The binder covers a surface made mostly of loops, bordered by helices and a little strand, on a putative tRNA (cytidine(34)-2'-O)-methyltransferase.

Target sequence: MNIVLFNPEIPQNTGNIARTCAATGATLHLIEPLGFSLSDKYLKRAGLDYWNLMTYHTYPDFGEFLRQHPDARMYFASTKAPRGYHEATYQDGDFLIFGCETRGLPENLLEQVYDRCIRIPMRPEARSLNLSNSVAIVLYEALRQTDFPGLSSQGHLTGRDEEPAPWLDYV

Starting design, an 81-residue helical minibinder: MSELERIFERIAKKIGLNEAPPLAEVVKASMDANEDVEEAVENYEHLIKALEKTYEWSGDKETKRYIELVKKFLKLLKEEL

The predicted pose of the binder on its target:
């Protein structure tokens, strides 16, 4: 799966999305300009240990992204979309495209691809979800439909707690 | 409250930032990502560039107002150096 951020403005959102990409094996794509610096100092302070473990790509504009990915299957996330994100059929290697925090995606772009636009259902009075939450919701629906490829669905207890306590001691 | 948080609240009130709620959230989040005023100034210059790109494709008055507000915020923030 591929996550595309169109001119992201808030560094914490991109950092949270990068961690989600690292945890799921998704590739992160950033369409410049960004509203923040990608300097090594900033990335280390933001606690993004996963930046060294993940692949991400930057593009000077959306046109360059399209030229590099001419055969991409794309879905465009927007509150203006005509259908829910759950109504689309996702495939491995699909591109999930999200807009900037203040304005979303260009409406002139959305008009040209409106049948590929998807939204997260919300109450009518709600404005929007946080960008990192929106990415996680749509990505995990795509992963669910593709049966979580390469992901572990099971964990185990470690047995490292040597002094067990009653349940009530934890409340 | 941190020194940076006090600076943010003073400037935001002075320029009426809360009258633009989506921008107020972005500016606050960007401020919270920084350790000091010098770093904040650098990152707000990046934010202005991103908003200017958004204005190139949107042409809307609200985005133009956002650029003006961030530029006012940055000017006052630089006075804290």
């Amino acid at each position: 799966m591929n996550i595309v951020l169109f001119n992201p403005e808030i560094p914490q959102n991109t950092g949270n999305i990068a961690r989600t990409c690292a945890a799921t094996g998704a590739t992160l794509h950033l369409i410049e300009p960004l509203g923040f610096s990608l300097s090594d100092k900033y990335l280390k302070r933001a606690g993004l240990d996963y930046w060294n473990l993940m692949t991400y790509h930057t593009y000077p504009d959306f046109g360059e992204f399209l030229r590099q990915h001419p055969d991409a299957r794309m879905y465009f996330a927007s509150t203006k979309a005509p259908r829910g994100y759950h109504e689309a059929t996702y495939q491995d290697g699909d591109f999930l495209i999200f807009g900037c925090e203040t304005r979303g995606l260009p409406e002139n772009l959305l008009e040209q691809v409106y049948d590929r636009c998807i939204r997260i259902p919300m109450r009518p009075e709600a404005r929007s979800l946080n960008l990192s939450n929106s990415v996680a919701i749509v990505l995990y629906e795509a992963l669910r439909q593709t049966d979580f490829p390469g992901l572990s669905s099971q964990g185990h207890l470690t047995g490292r707690d040597e002094e067990p306590a009653p349940w009530l001691d934890y409340v | 409250m941190s020194e940076l948080e006090r600076i943010f609240e003073r400037i935001a009130k002075k320029i009426g930032l809360n009258e633009a709620p989506p921008l107020a959230e972005v500016v606050k989040a960007s401020m919270d990502a920084n350790e000091d005023v010098e770093e904040a100034v650098e990152n707000y210059e990046h934010l202005i560039k991103a908003l200017e790109k958004t204005y190139e494709w949107s042409g809307d008055k609200e985005t133009k107002r956002y650029i003006e507000l961030v530029k006012k915020f940055l000017k006052l923030l630089k006075e804290e150096l």

All structures and outcomes here are computed predictions, not measurements. Each mutant carries substitutions in the best binder so far, called the template.

## E62S

Binder Glu62, in helix 4, grazes target Arg103. After E62S, is binding predicted to be more or less avid?

Less avid, it seems. Ser62 also grazes Arg103, and binder Thr63 gains a hydrogen bond to it. Binder Ala33, however, loses its backbone bond to target Arg45, which may contribute.

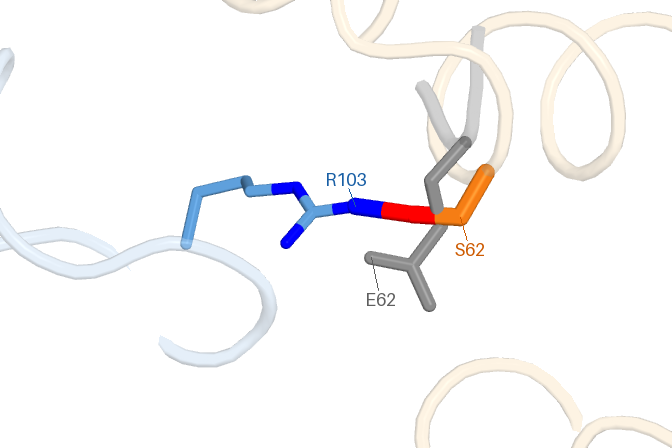
E62S beside target Arg103, with the old side chain gray, the new one orange and target residues blue. These views use one predicted model apiece and draw its polar contacts as dashes; only those that persist from model to model count as bonds in the text.

## A33E+L47R

Binder Ala33 contacts target Tyr42 and Arg45, while Leu47, in helix 3, rests against target Glu9 and Gly35. Does A33E+L47R make the modelled binder stick better?

No, predicted binding is much worse. No reliable complex emerges, and neither new charge can be blamed alone.

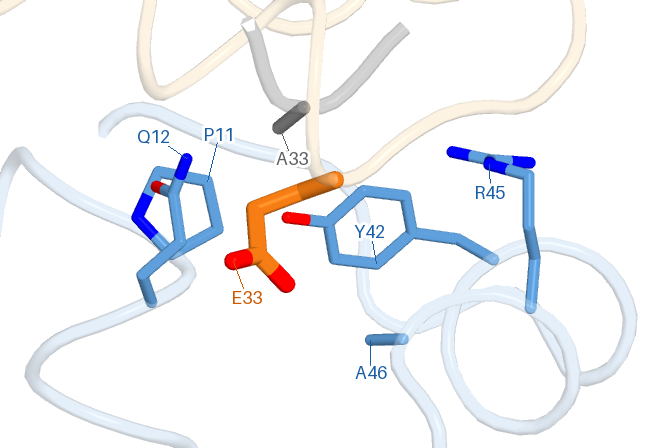
A33E laid onto the template's pose, near target Gln12, Tyr42 and Arg45.

## D32L

Binder Asp32, in helix 2, brushes target Gln12. Would you expect D32L to loosen the hold?

No, the predicted hold is about the same. Leu32 makes no lasting contact, suggesting a peripheral position.

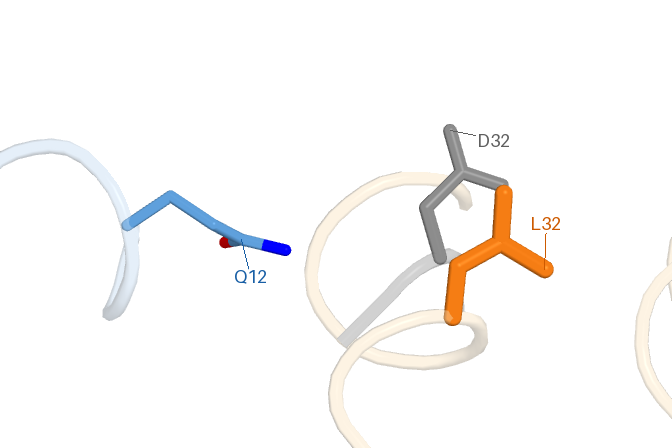
D32L beside target Gln12.

## L47R+A50I

Binder Leu47 meets target Glu9 and Gly35, and Ala50, a turn along, meets target Pro33. What does L47R+A50I do to computed affinity?

It reduces it sharply, leaving no dependable pose. Larger side chains may not fit so close to the target's loops.

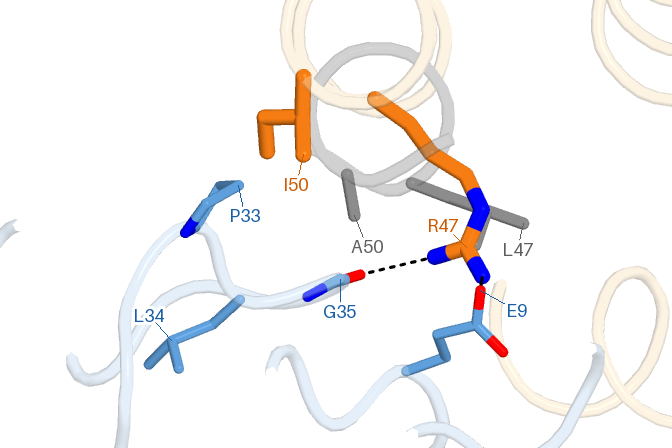
L47R+A50I near target Glu9, Pro33, Leu34 and Gly35.

## L47A+E62D

L47A+E62D shortens the leucine lying against target Glu9 and Gly35 and the glutamate near target Arg103. Does it reduce predicted affinity?

Yes, affinity seems to decrease, and the binder's placement becomes uncertain. Lost leucine packing is a plausible cause, but changing Glu62 alone also hurts in E62S.

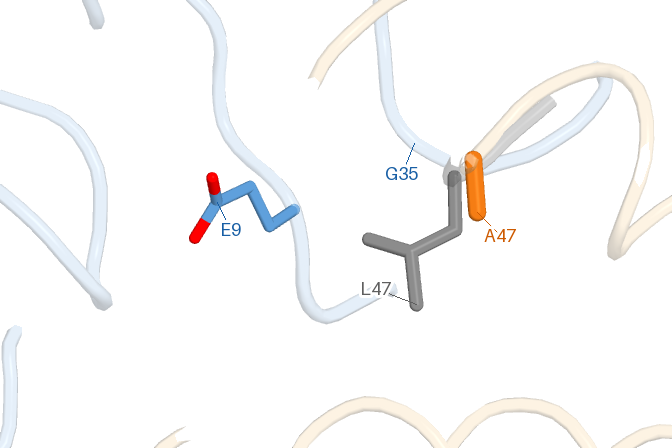
L47A beside target Glu9 and Gly35.

## H46S+L47A

Binder His46 lies along target Gly35, Phe36 and Ser37, next to Leu47 on target Glu9 and Gly35. If H46S+L47A were made, would modelled binding suffer?

Yes, severely, and no credible complex is predicted. Trimming both neighbors probably removes much of the packing surface of helix 3.

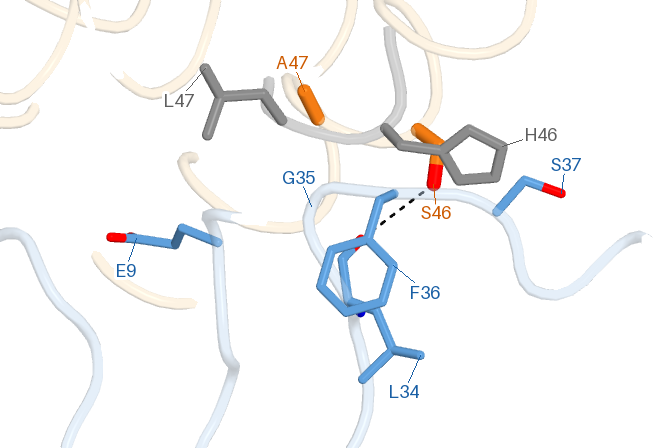
H46S+L47A near target Glu9, Gly35, Phe36 and Ser37.

## V26E+K49V

Binder Val26, in helix 2, nestles against target Ile10 and Thr102, and Lys49 skims target Pro33. After V26E+K49V, is computed binding more or less avid?

Apparently neither. Glu26 only brushes target Glu9, Ile10 and Pro11, while Val49 settles onto Pro33, so a gain may offset a loss.

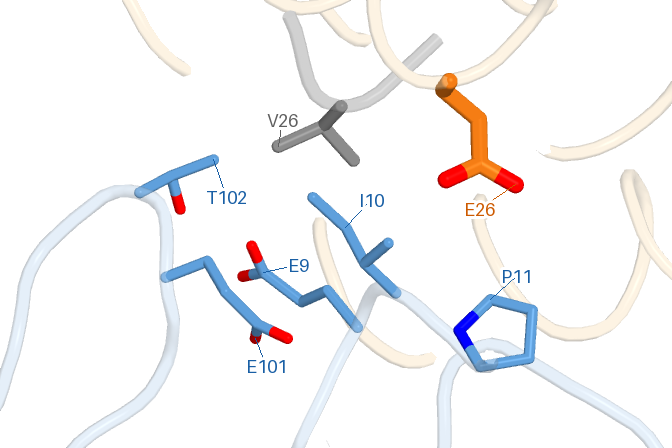
V26E near target Glu9, Ile10, Pro11 and Thr102.

## L47H+Y66S

Binder Leu47 covers target Glu9 and Gly35, and Tyr66, in helix 4, leans on target Thr102. Is L47H+Y66S predicted to make the binder stick better?

No, it sticks less well in the prediction, with no settled pose. Replacing two packing residues with more polar ones probably costs contact, though their shares are unknown.

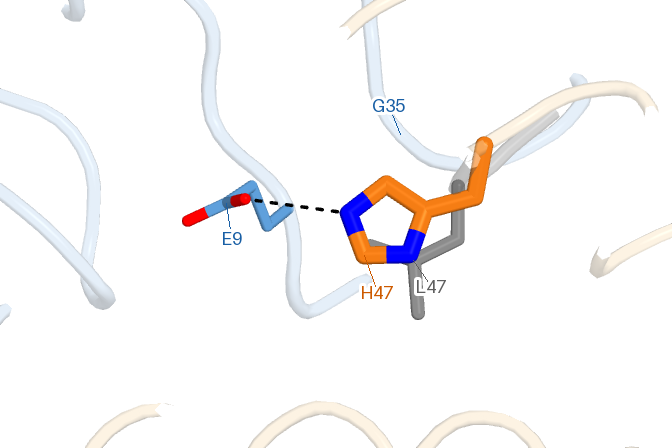
L47H beside target Glu9 and Gly35.

## V41I

Binder Val41, in helix 3, has no consistent target contact. Would you expect V41I to loosen the hold?

No, the modelled hold is essentially unchanged. Ile41 also stays clear of the target, which likely explains it.

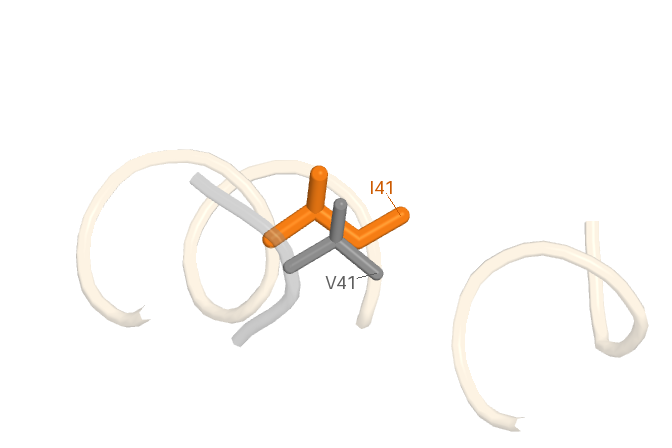
V41I, with no target residue close enough to draw.

## A29K+L51N

The backbone of binder Ala29 hydrogen-bonds to target Gln12, and Leu51 lightly touches target Glu9 and Thr102. What does A29K+L51N do to predicted affinity?

It reduces it, and the pose is unreliable. Lysine may crowd the interface, or asparagine may destabilize helix 3.

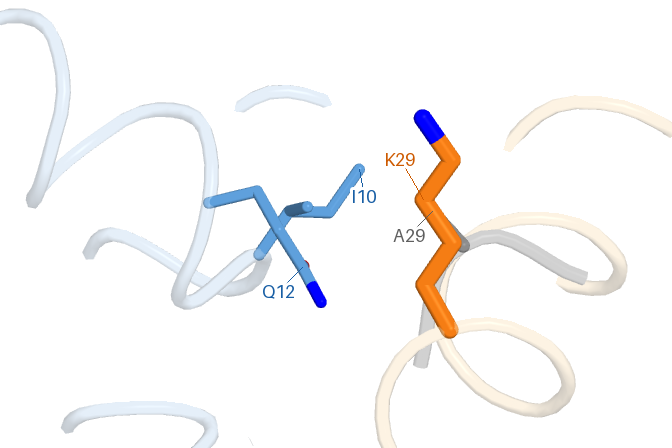
A29K beside target Ile10 and Gln12.

## I11L+V26E

Binder Ile11, in helix 1, lacks any stable target contact, while Val26 sits against target Ile10 and Thr102. Does I11L+V26E reduce computed affinity?

Yes, it seems to. Leu11 stays off the target, and Glu26 packs against Ile10 alone. Glu26 may carry a cost that K49V masks in the earlier pair, or Leu11 may disturb the binder's fold.

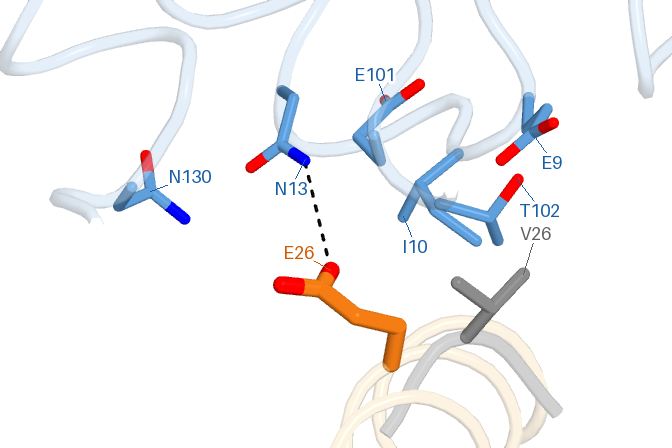
V26E near target Glu9, Ile10, Glu101 and Thr102.

## T63E

Binder Thr63, in helix 4, just reaches target Arg103. With T63E, would predicted binding suffer?

Yes, greatly. Although glutamate could in principle pair with arginine, no trustworthy pose results, so the contacts cannot explain the loss.

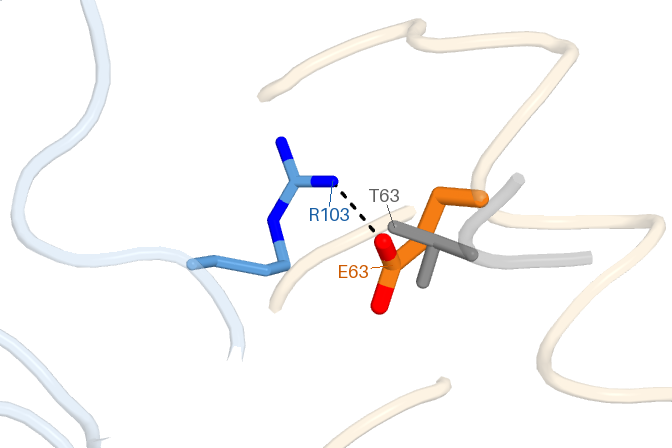
T63E beside target Arg103.

## T54F

Binder Thr54, in helix 3, rests on target Arg103. After T54F, does the modelled binder bind more or less avidly?

Far more avidly, it seems, and this mutant replaces the starting design as the template. Phe54 keeps Arg103 and adds target Phe6, Cys100, Leu105 and Pro106. Its ring probably fills a largely hydrophobic pocket that small, polar threonine cannot. Binder Ser58 also gains packing against Pro106, as do binder Glu62 and Tyr66 against Arg103.

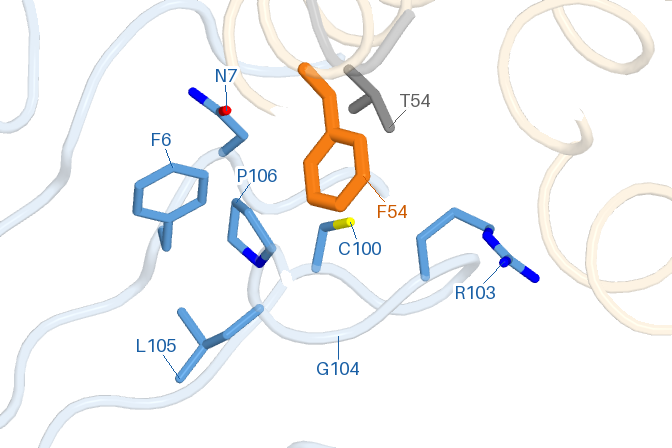
T54F among target Phe6, Cys100, Arg103, Leu105 and Pro106.

## K49R

Binder Lys49 makes glancing contact with target Pro33. Does K49R improve predicted binding?

No, it stays roughly where it was. Arg49 keeps both the charge and the marginal contact, so the target probably meets much the same surface.

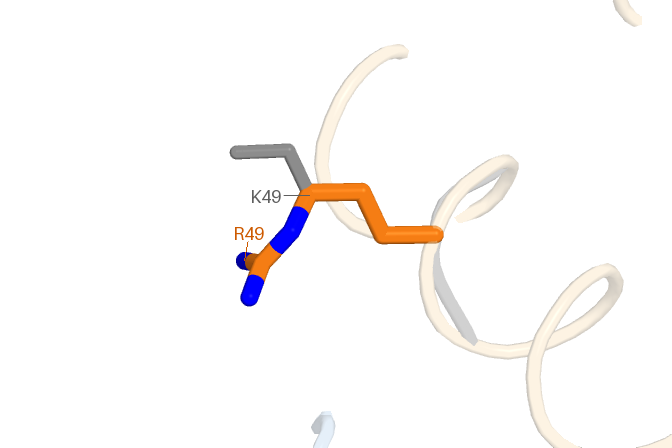
K49R, with no target residue near enough to show.

## N43Q+W57L

In helix 3, binder Asn43 hydrogen-bonds to the backbone of target Ser37 and packs against target Tyr42. The backbone of binder Trp57 bonds to target Asn108. Would you expect N43Q+W57L to loosen the hold?

No, the predicted hold tightens, and both substitutions join the template. Gln43 and Leu57 keep those contacts, while binder Ser58 loses its packing against target Pro106. The contacts do not explain the gain, and neither substitution can take sole credit.

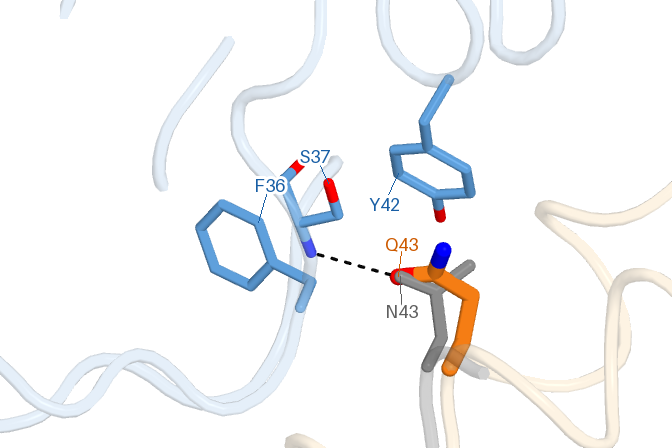
N43Q near target Phe36, Ser37 and Tyr42.

## L47H+A50H

Binder Leu47 still lies on target Glu9 and Gly35, and Ala50 on target Pro33. What does L47H+A50H do to computed affinity?

It reduces it greatly. His47 trades its packing for a hydrogen bond to Glu9. His50 bonds to the backbone of target Asn7 and presses on Asn7, Glu9 and Pro33 through Gly35, while binder Ala33 gains contact with target Tyr42. Burying two bulky polar rings may cost more than these contacts repay.

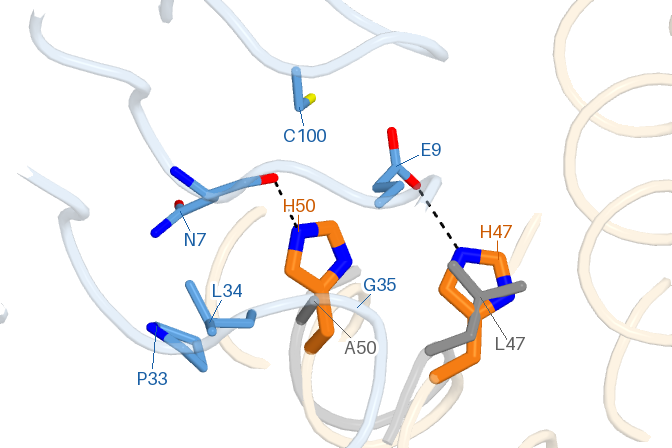
L47H+A50H near target Asn7, Glu9, Pro33 and Gly35.

## Q43D

Binder Gln43 bonds to the backbone of target Ser37 and leans on target Tyr42. Does Q43D reduce predicted affinity?

No, affinity seems steady, and the template keeps Gln43. Asp43 packs against target Phe36 instead of Tyr42 but preserves the Ser37 bond, which may be what matters here.

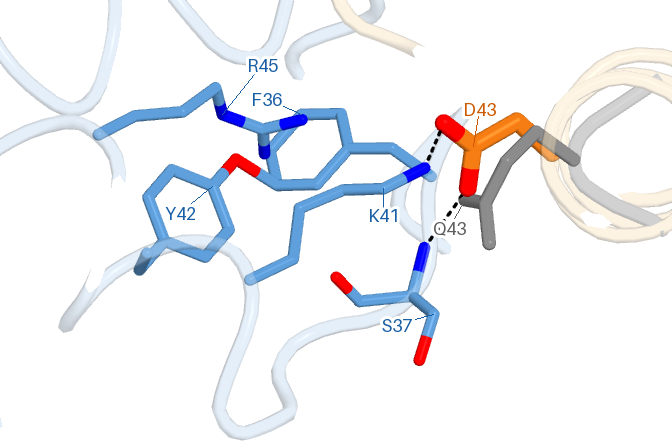
Q43D near target Phe36, Ser37 and Tyr42.

## What this target wants

The best design is T54F+N43Q+W57L, predicted to bind far better than the start.

Its sequence: MSELERIFERIAKKIGLNEAPPLAEVVKASMDANEDVEEAVEQYEHLIKALEKFYELSGDKETKRYIELVKKFLKLLKEEL

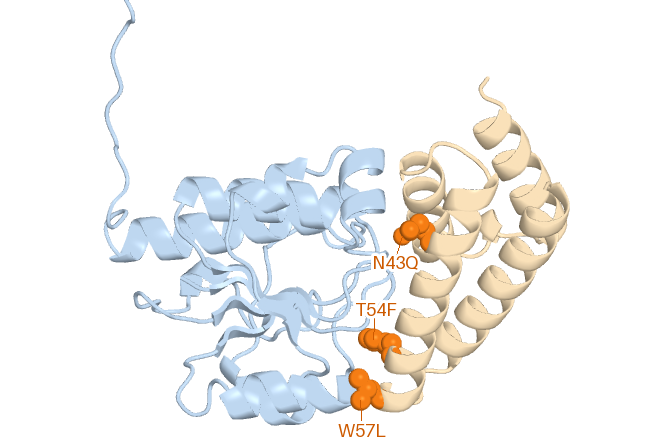
The final complex, with the target pale blue, the binder pale orange and the side chains of T54F+N43Q+W57L as orange spheres.

The predictions favor an interface built on binder helix 3. The clearest gain comes from a large hydrophobic ring at position 54, reaching target Phe6, Cys100, Leu105 and Pro106. Against target Glu9 and the Pro33 to Ser37 loop, they favor keeping His46, a nonpolar Leu47 and a small Ala50. Position 43 suits a polar side chain that bonds to the Ser37 backbone, with glutamine and aspartate about equal, and position 57 does not need tryptophan.

On the flanks, the best design keeps Val26 against target Ile10 and Thr102, Ala29 at target Gln12, and Tyr66 against target Thr102 and Arg103. Acidic binder residues form salt bridges to the target's arginines: Glu35 and Glu39 to Arg45, and Asp60 to Arg103.

The predictions disfavor E62S, T63E and bulky polar groups at positions 47 and 50. Every mutant that replaces Leu47 fares worse, although each also carries a second substitution. Extra contacts appear to help only when their chemistry suits the surface they cover.